The target is the HTH-type transcriptional regulator KmtR from Thiomonas sp.

Target sequence: MVAEETIELLRAMANRRRLILLSLLLDGEHNVSALQALSGHTQACVSQHLAVMRKARLVAAQRRGHSVVYRLQPQVAGAVRELLGACLAPT

Starting nanobody (VHH), numbered sequentially along the chain: QVQLQESGGGLVQPGGSLRLSCAASGFTGGSPPMRWYRQAPGEEREFVAFITRSLGITNYADSVKGRFTISRDNGKNTLYLQMNSLKPEDTAVYFCVAVDRRQRVSWGQGTQVTVSS

Folding the sequences together gives this model.
């Protein structure tokens, strides 16, 4: 039996734009402005996809001084790294 | 704050090739995330390509897929863009951009690429 949380996590990953954001978050935490600059997507697009990934517990928002940054949830970061490395990284 | 210097631009005929470089300095810790943008006259800046630091995952704008290849030299903190099969539509100023650990975005001065017969 596959837990509903696992299904929700996989659904949240099944999107080109979200995979790009996840790949950027593998390199470290970023705020929305940095993700906008690094991805080339609009702020609204980035914020919408971050909300989806946060609801699925792929990412977390964290306060850093006066700003909010996003990072991969610690409990899934290893699995995300392995999946993206196996599926997307060049040979 | 990160400092970026692009190079390798020039005039080339359609179908030709160029290799751009972007050297990053002025950062602490590991090299910053970096990517390429371009801006044609009268247009907004357009995303071109990125490569992730840890896994080397690449992403390209649809307009350049199959013709451009992004790569990185971690030891020298340099980002490269190999541009093949160049078209007049590729004429633009090419910029690299980086984000530092304080989430500050830095842009290079840019290097001109002109594809014309």
């Amino acid at each position: 039996m596959v837990a509903e949380e696992t299904i929700e996590l996989l659904r949240a990953m099944a999107n080109r734009r979200r995979l790009i954001l996840l790949s950027l978050l593998l390199d470290g935490e970023h705020n929305v402005s940095a993700l906008q600059a690094l991805s080339g997507h609009t702020q609204a697009c980035v914020s919408q996809h971050l909300a989806v990934m946060r609801k699925a517990r792929l990412v977390a928002a964290q306060r850093r001084g006066h700003s909010v940054v996003y990072r991969l949830q610690p409990q899934v970061a290893g699995a995300v790294r392995e999946l993206l490395g196996a599926c997307l990284a060049p040979t | 704050q990160v400092q970026l210097q692009e190079s390798g631009g020039g005039l080339v005929q359609p179908g030709g090739s160029l290799r751009l470089s972007c050297a990053a300095s002025g950062f602490t810790g590991g090299s910053p995330p970096m990517r390429w943008y371009r801006q044609a006259p009268g247009e907004e800046r357009e995303f071109v390509a990125f490569i992730t630091r840890s896994l080397g995952i690449t992403n390209y704008a649809d307009s350049v897929k199959g013709r451009f290849t992004i790569s990185r030299d971690n030891g020298k903190n340099t980002l490269y863009l190999q541009m093949n099969s160049l078209k007049p539509e590729d004429t633009a100023v090419y910029f690299c951009v980086a984000v530092d650990r304080r989430q500050r975005v830095s842009w290079g001065q840019g290097t001109q690429v002109t594809v014309s017969s």

Nothing here has been measured at the bench: every structure and outcome is a computed prediction.

Trial 1 logs histidine in place of Gln103, in the binder's CDR3. Predicted affinity for the target worsens. The glutamine hydrogen-bonds to target His30 and to the backbone of Glu29 and Asn31, while resting against His30 and Asn31. With histidine, the binder cannot be placed reliably on the target. The likely reason is that the glutamine amide has the reach and geometry to pair with this target loop. The starting design remains the running best.

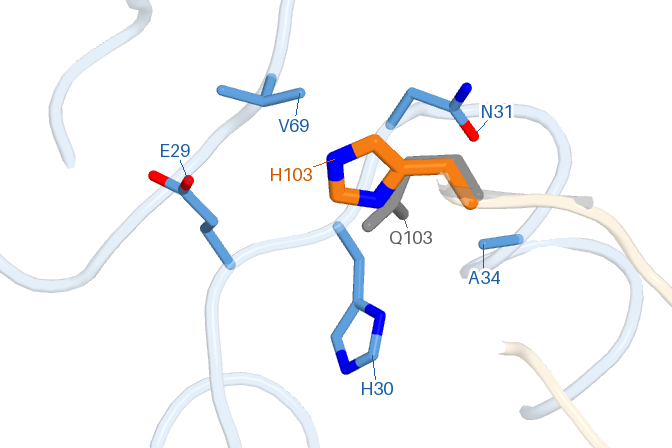
Histidine in place of binder Gln103 near target Glu29, His30 and Asn31, with the old side chain gray, the new one orange and target residues blue. These views use one predicted model apiece and draw its polar contacts as dashes; the text counts only contacts that most of the models share.

Trial 2 puts asparagine in place of Ser54 in CDR2, and computed binding is essentially unaltered. Serine hydrogen-bonds to target Asp27 through both its backbone and its hydroxyl. Asparagine keeps only the backbone bond, and binder Leu55 loses contact with target Leu26. The hydroxyl's bond therefore seems dispensable, but with nothing gained, serine stays.

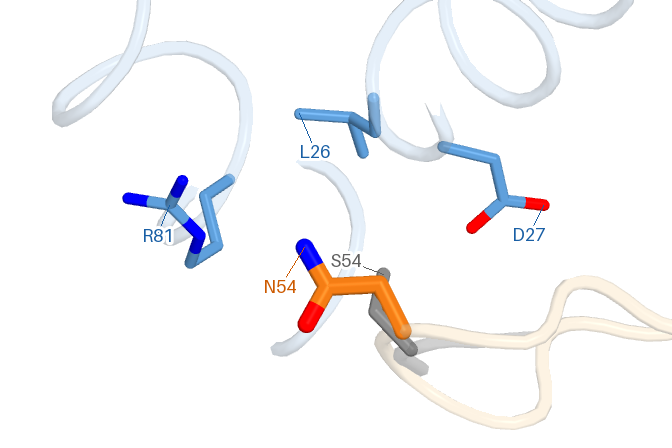
Asparagine in place of binder Ser54, with target Leu26, Asp27 and Arg81.

In trial 3, the variant with leucine in place of Arg53 in CDR2 is predicted to be an improved binder. Both residues lie against target Asp27 and hydrogen-bond to it through their own backbone. Leucine gives up arginine's additional bond to the Asp27 backbone, so the contacts do not explain the gain. Shedding a long, flexible, charged side chain may outweigh that loss. Leu53 is carried forward into the running best.

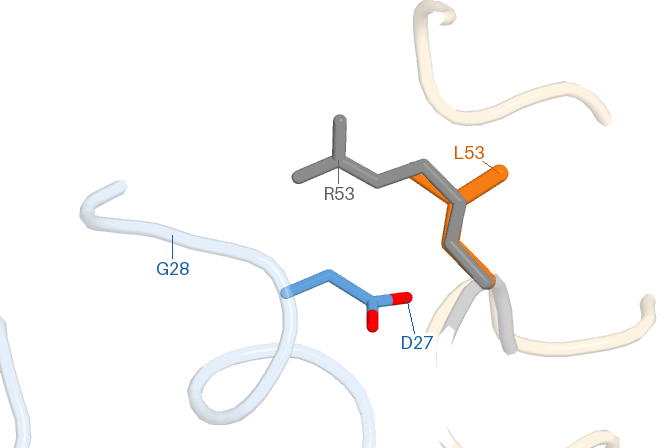
Leucine in place of binder Arg53, beside target Asp27 and Gly28.

Trial 4 logs threonine in place of Val99 in CDR3. Modelled affinity drops. Valine sits against Ala34 and Leu38 on a target helix, whereas the threonine variant gives no trustworthy structure of the complex. The two side chains are nearly the same shape, which suggests that the cost comes from putting a hydroxyl against a nonpolar surface. Valine is kept.

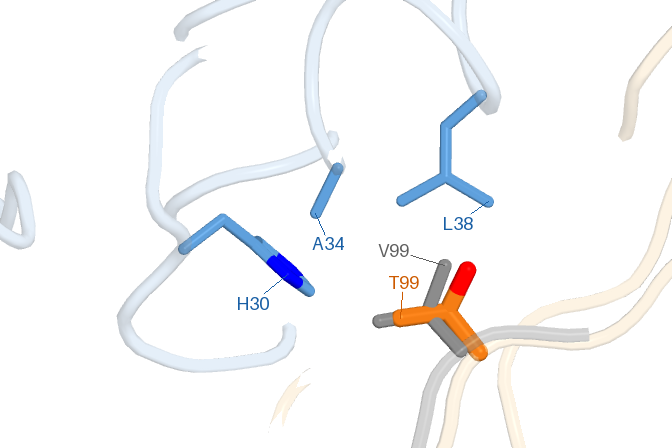
Threonine in place of binder Val99, with target His30, Ala34 and Leu38.

For trial 5, leucine in place of binder Val99, the computed result is much weaker binding. No dependable placement emerges, so it is unclear what becomes of valine's contacts with target Ala34 and Leu38. Leucine is also nonpolar, but it is longer and branches farther from the backbone, so hydrophobicity alone appears insufficient here. The running best is unchanged.

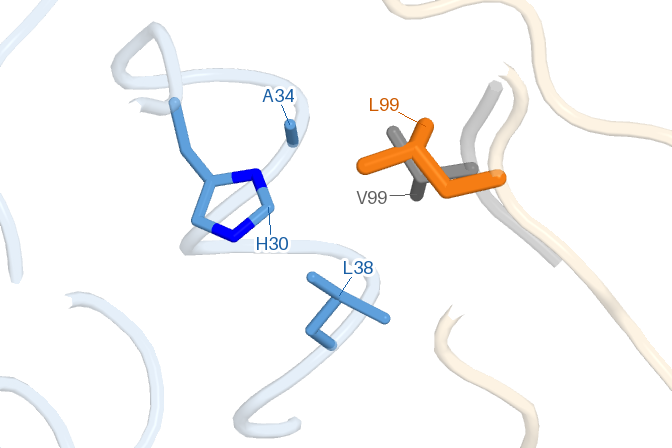
Leucine in place of binder Val99, with target His30, Ala34 and Leu38.

The trial 6 variant, with arginine in place of binder Gln103, is modelled as a severely compromised binder. In the running best, glutamine hydrogen-bonds along the target loop from Glu29 to Asn31 and also touches target Val69. Arginine leaves the binding mode uncertain. A positive charge might look attractive near Glu29, but the existing bond is to that residue's backbone, and arginine's side chain lacks the amide's ability to accept as well as donate hydrogen bonds. Glutamine stays.

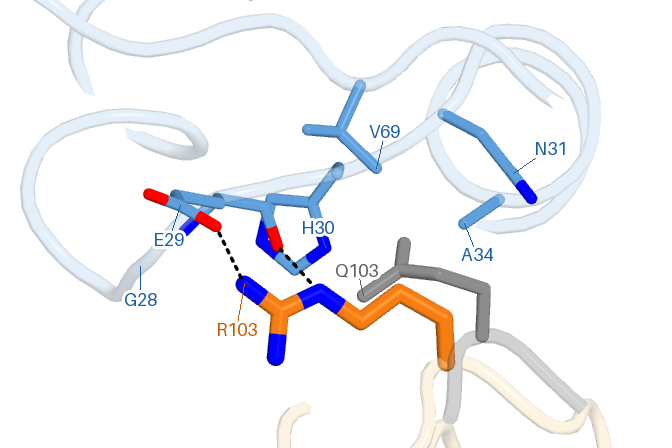
Arginine in place of binder Gln103, near target Glu29, His30, Asn31 and Val69.

Trial 7 logs isoleucine in place of Thr52 in CDR2. Predicted affinity falls sharply. Threonine rests against Ser23 on a target helix, and the isoleucine complex is too uncertain for its contacts to be read. The mutation swaps a hydroxyl for an ethyl group, possibly more bulk than this spot accommodates. It is not carried forward.

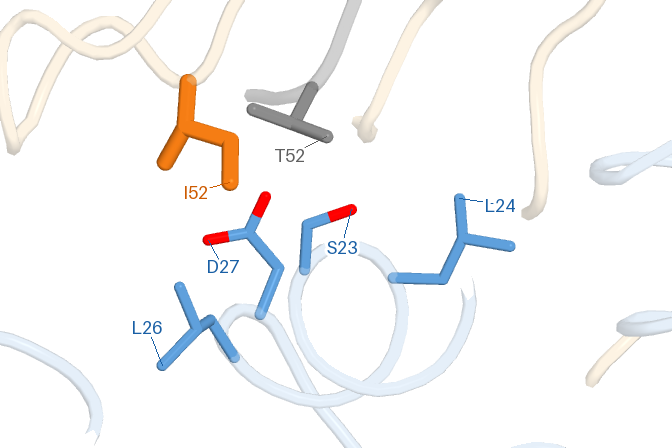
Isoleucine in place of binder Thr52, with target Ser23, Leu24 and Asp27.

Trial 8 has glutamine in place of Arg35 in CDR1, and computed binding is much tighter. Arginine contacts target Leu38 and hydrogen-bonds to its backbone; glutamine keeps the contact without the bond. Elsewhere, binder Tyr37 gains a hydrogen bond to the backbone of target Gln36 and binder Thr52 reaches target Leu24, while binder Leu55 leaves target Leu26. A shorter, neutral side chain may be easier to bury beside Leu38 and may let its neighbours settle. This becomes the running best.

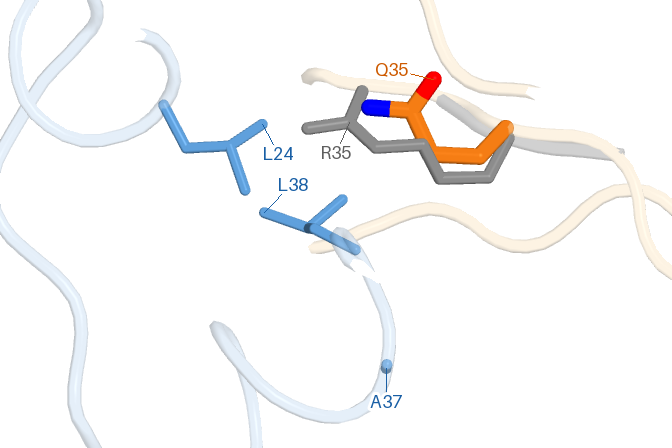
Glutamine in place of binder Arg35, with target Leu24, Ala37 and Leu38.

In trial 9, the variant with isoleucine in place of Leu55 in CDR2 is predicted to be a poorer binder. Leucine lies against target Leu84 and Gly85. Isoleucine keeps Leu84 but trades Gly85 for Leu26, and binder Ile57 loses target Ala89. Leucine's shape may better cover the shallow patch that glycine leaves on this helix. Leu55 is retained.

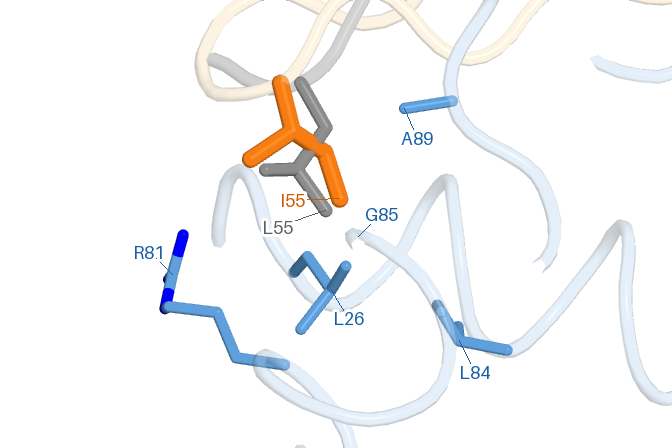
Isoleucine in place of binder Leu55, with target Leu26, Leu84, Gly85 and Ala89.

Trial 10 logs leucine in place of binder Val99 again, now with Gln35 present. Expected affinity is far lower. This time the contacts can be read, and leucine touches target Ala34 and Leu38 as valine does. Around it, binder Tyr37 loses its bond to target Gln36 and its packing against Ala37, and binder Ile57 loses target Leu84. Binder Gln35 gains a bond to the target's Ala37 backbone, while binder Phe50 and Leu55 reach target Ser39 and Leu26, respectively. The longer side chain seems to shift the wider interface unfavourably, and valine stays.

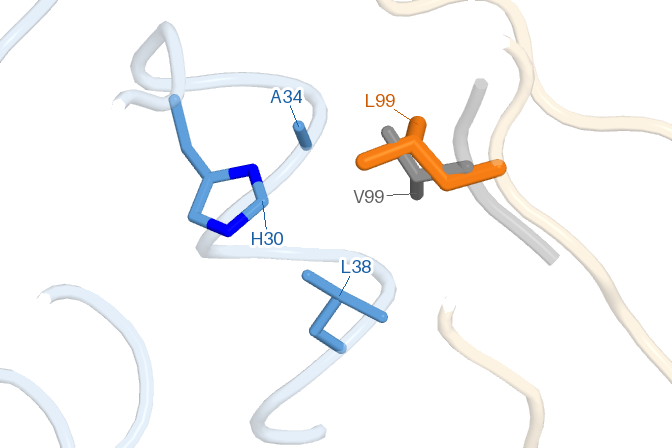
Leucine in place of binder Val99, beside target His30, Ala34 and Leu38.

For trial 11, serine in place of binder Thr52, the computed result is tighter binding. Threonine sits against target Ser23 and Leu24, whereas serine only grazes Ser23 and Asp27. Binder framework residue Phe47 gains contact with target Leu38, although binder Tyr37 loses its bond to target Gln36 and binder Ile57 loses target Ser23 and Ala89. The contacts alone do not account for the gain; removing a methyl group may relieve crowding. Ser52 joins the running best.

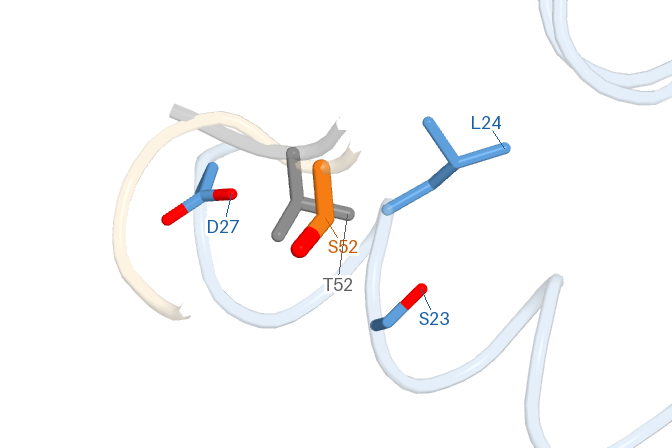
Serine in place of binder Thr52, with target Ser23, Leu24 and Asp27.

The trial 12 variant, with histidine in place of binder Val99, behaves in the prediction as a badly compromised binder. Where valine fits against target Ala34 and Leu38, histidine yields no credible docked arrangement. Its ring is both larger and more polar, plausibly combining the drawbacks of leucine and threonine. The mutation is dropped.

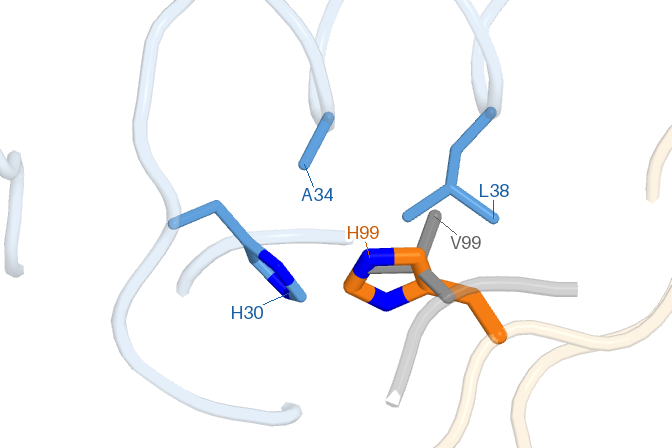
Histidine in place of binder Val99, with target His30, Ala34 and Leu38.

Trial 13 logs isoleucine in place of binder Ser52. Predicted affinity worsens greatly. Isoleucine presses against target Ser23 and Leu24, where serine made only glancing contact. Binder Tyr37 regains its bond to target Gln36, and binder Leu55 regains target Leu26. However, binder Leu53 loses both its backbone bond and its packing with target Asp27, and binder Phe47 comes off target Leu38. Bulk at position 52 appears to lever its neighbour away from Asp27. Serine is kept.

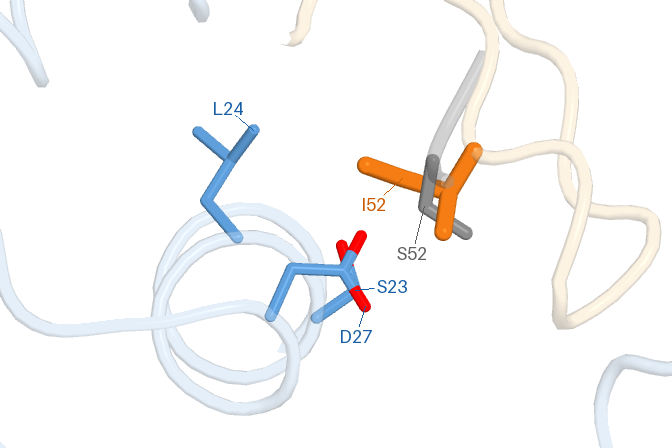
Isoleucine in place of binder Ser52, with target Ser23, Leu24 and Asp27.

Trial 14 puts threonine in place of Val105 in CDR3, and computed binding is about the same. Valine rests on target Ala37, which threonine merely brushes. The same exchange was costly at position 99, so this nonpolar contact probably matters less. The running best keeps valine.

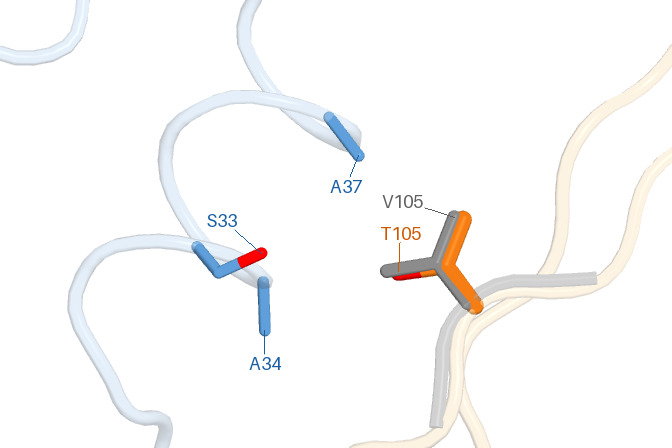
Threonine in place of binder Val105, with target Ser33, Ala34 and Ala37.

In trial 15, the variant with phenylalanine in place of binder Val105 is modelled as a much weaker binder. The ring extends the contact from target Ala37 to Ser33 and Ala34, but binder Phe47 loses target Leu38. A large group against this helix may prop the binder away from a better fit, even while touching more of the target locally. Val105 stays.

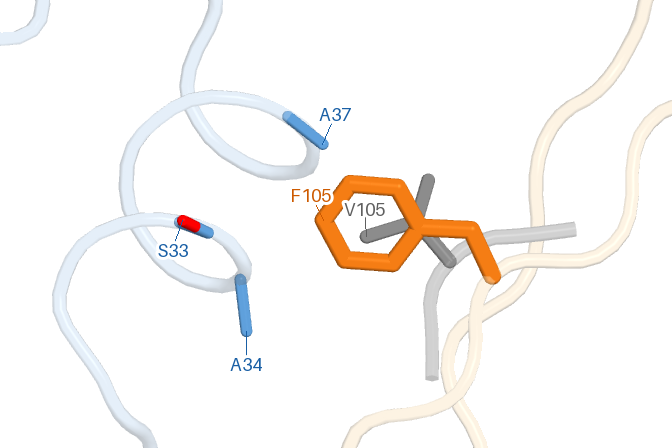
Phenylalanine in place of binder Val105, with target Ser33, Ala34 and Ala37.

Trial 16 logs tryptophan in place of Phe50 in CDR2. Modelled affinity drops steeply. Phenylalanine covers the nonpolar pair Ile20 and Leu24 on a target helix, and tryptophan keeps both while adding Ser23. Binder Tyr37 gains a bond to the backbone of target Gly40 and binder Ile57 reaches target Ala89, but binder Phe47 again loses target Leu38. The larger ring may fit only by displacing its surroundings. Phenylalanine is retained.

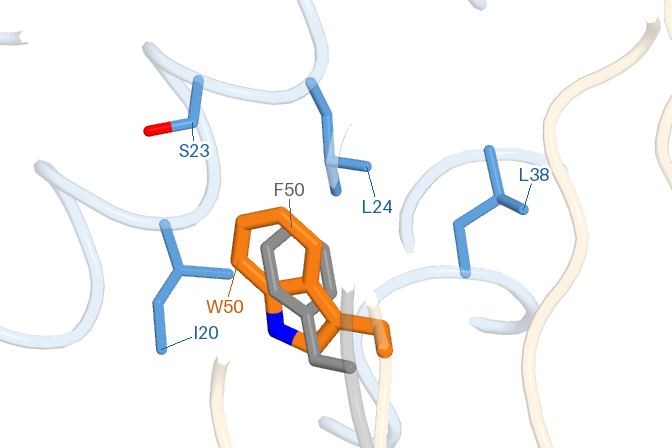
Tryptophan in place of binder Phe50, with target Ile20, Ser23, Leu24 and Leu38.

For trial 17, leucine in place of binder Phe50, computed binding is effectively unchanged. Leucine keeps target Ile20 and exchanges Leu24 for Ser39. Binder Ser52 and Ile57 settle against target Ser23, and binder Tyr37 bonds to the backbone of target Gln36. An aromatic ring thus seems optional. Binder Phe47 loses target Leu38 here too, so that loss alone is unlikely to explain the earlier setbacks. The running best keeps Phe50.

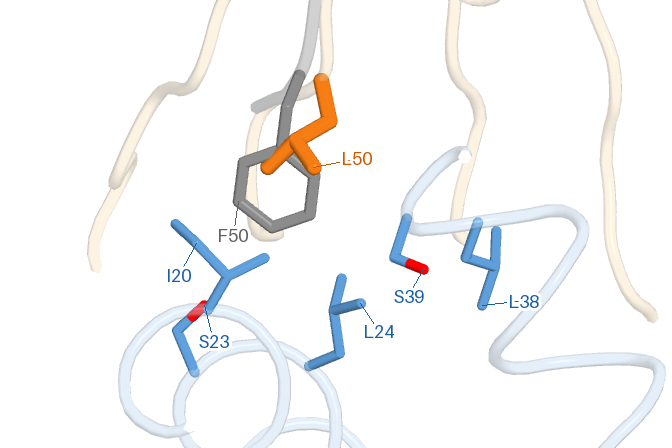
Leucine in place of binder Phe50, with target Ile20, Ser23, Leu24 and Ser39.

The trial 18 variant, with glutamine in place of binder Ser54, is predicted to be equivalent to the running best. Serine's hydroxyl now hydrogen-bonds to target Asp27 and Arg81. Glutamine keeps the Arg81 bond and its own backbone bond to Asp27. It lies against Asp27 without the side-chain bond and reaches the backbone of target Leu26 instead. The exchange appears to be even, and serine stays.

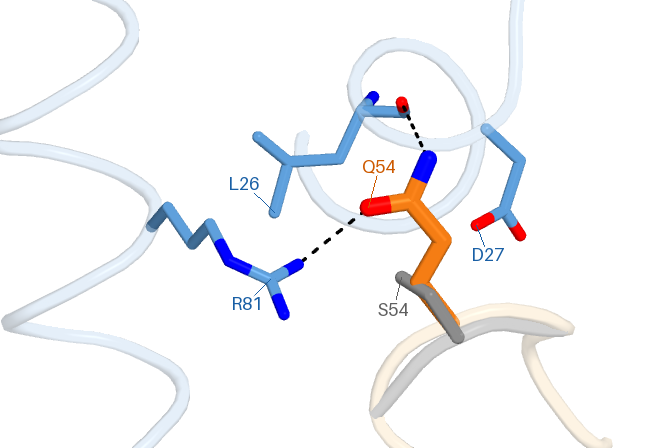
Glutamine in place of binder Ser54, with target Leu26, Asp27 and Arg81.

Trial 19 logs tyrosine in place of binder Leu53. Predicted affinity is maintained. Tyrosine loses leucine's packing against target Asp27 but preserves the hydrogen bond from its own backbone, suggesting that this packing contributes little. Leucine is kept.

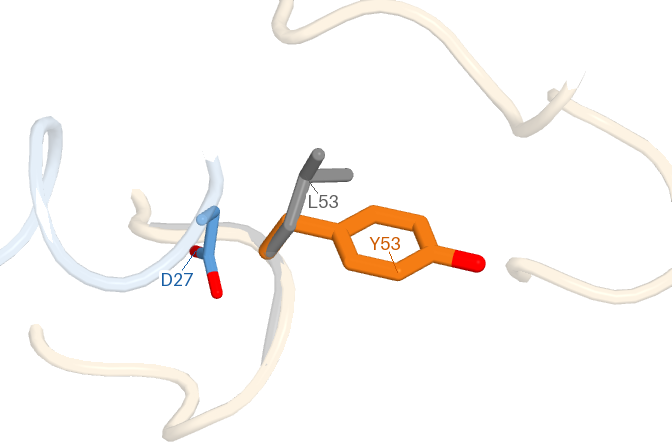
Tyrosine in place of binder Leu53, beside target Asp27.

The best design overall comes from trial 11 and carries glutamine in place of Arg35, serine in place of Thr52 and leucine in place of Arg53. It is predicted to bind far better than the starting nanobody, and its interface is modelled with confidence.

Final sequence: QVQLQESGGGLVQPGGSLRLSCAASGFTGGSPPMQWYRQAPGEEREFVAFISLSLGITNYADSVKGRFTISRDNGKNTLYLQMNSLKPEDTAVYFCVAVDRRQRVSWGQGTQVTVSS

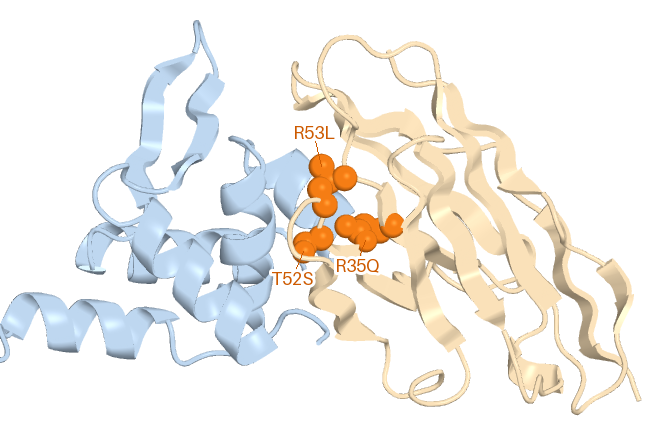
The whole final complex, with the target pale blue, the binder pale orange and the mutated side chains Gln35, Ser52 and Leu53 as orange spheres.

The predictions favor a binder that covers KmtR's nonpolar helix surfaces and hydrogen-bonds to the polar groups beside them. Binder Pro33, Gln35, Phe47 and Val99 gather around target Leu38, while binder Tyr37 and Val105 meet target Ala37. Neutral glutamine is strongly preferred to arginine at position 35. Position 99 calls for a compact nonpolar side chain, with valine ahead of threonine and far ahead of leucine or histidine. Binder position 50 accepts phenylalanine or leucine against target Ile20. Binder Leu55 and Ile57 together cover target Leu84, Gly85 and Leu88, with leucine preferred to isoleucine at 55.

For the polar contacts, the predictions favor keeping binder Gln103 against the target loop from Glu29 to Asn31, and the backbone of binder positions 53 and 54 bonded to target Asp27. Side chains at those two positions have more latitude: leucine or tyrosine serves at 53, where arginine does less well, and serine, asparagine or glutamine serves at 54.

The main thing to avoid is added bulk where the fit appears close. Binder position 52 does best with serine and very poorly with isoleucine, position 105 takes valine or threonine but not phenylalanine, and position 50 does not tolerate tryptophan. At each of these sites, a larger side chain can touch more of the target and still weaken predicted binding.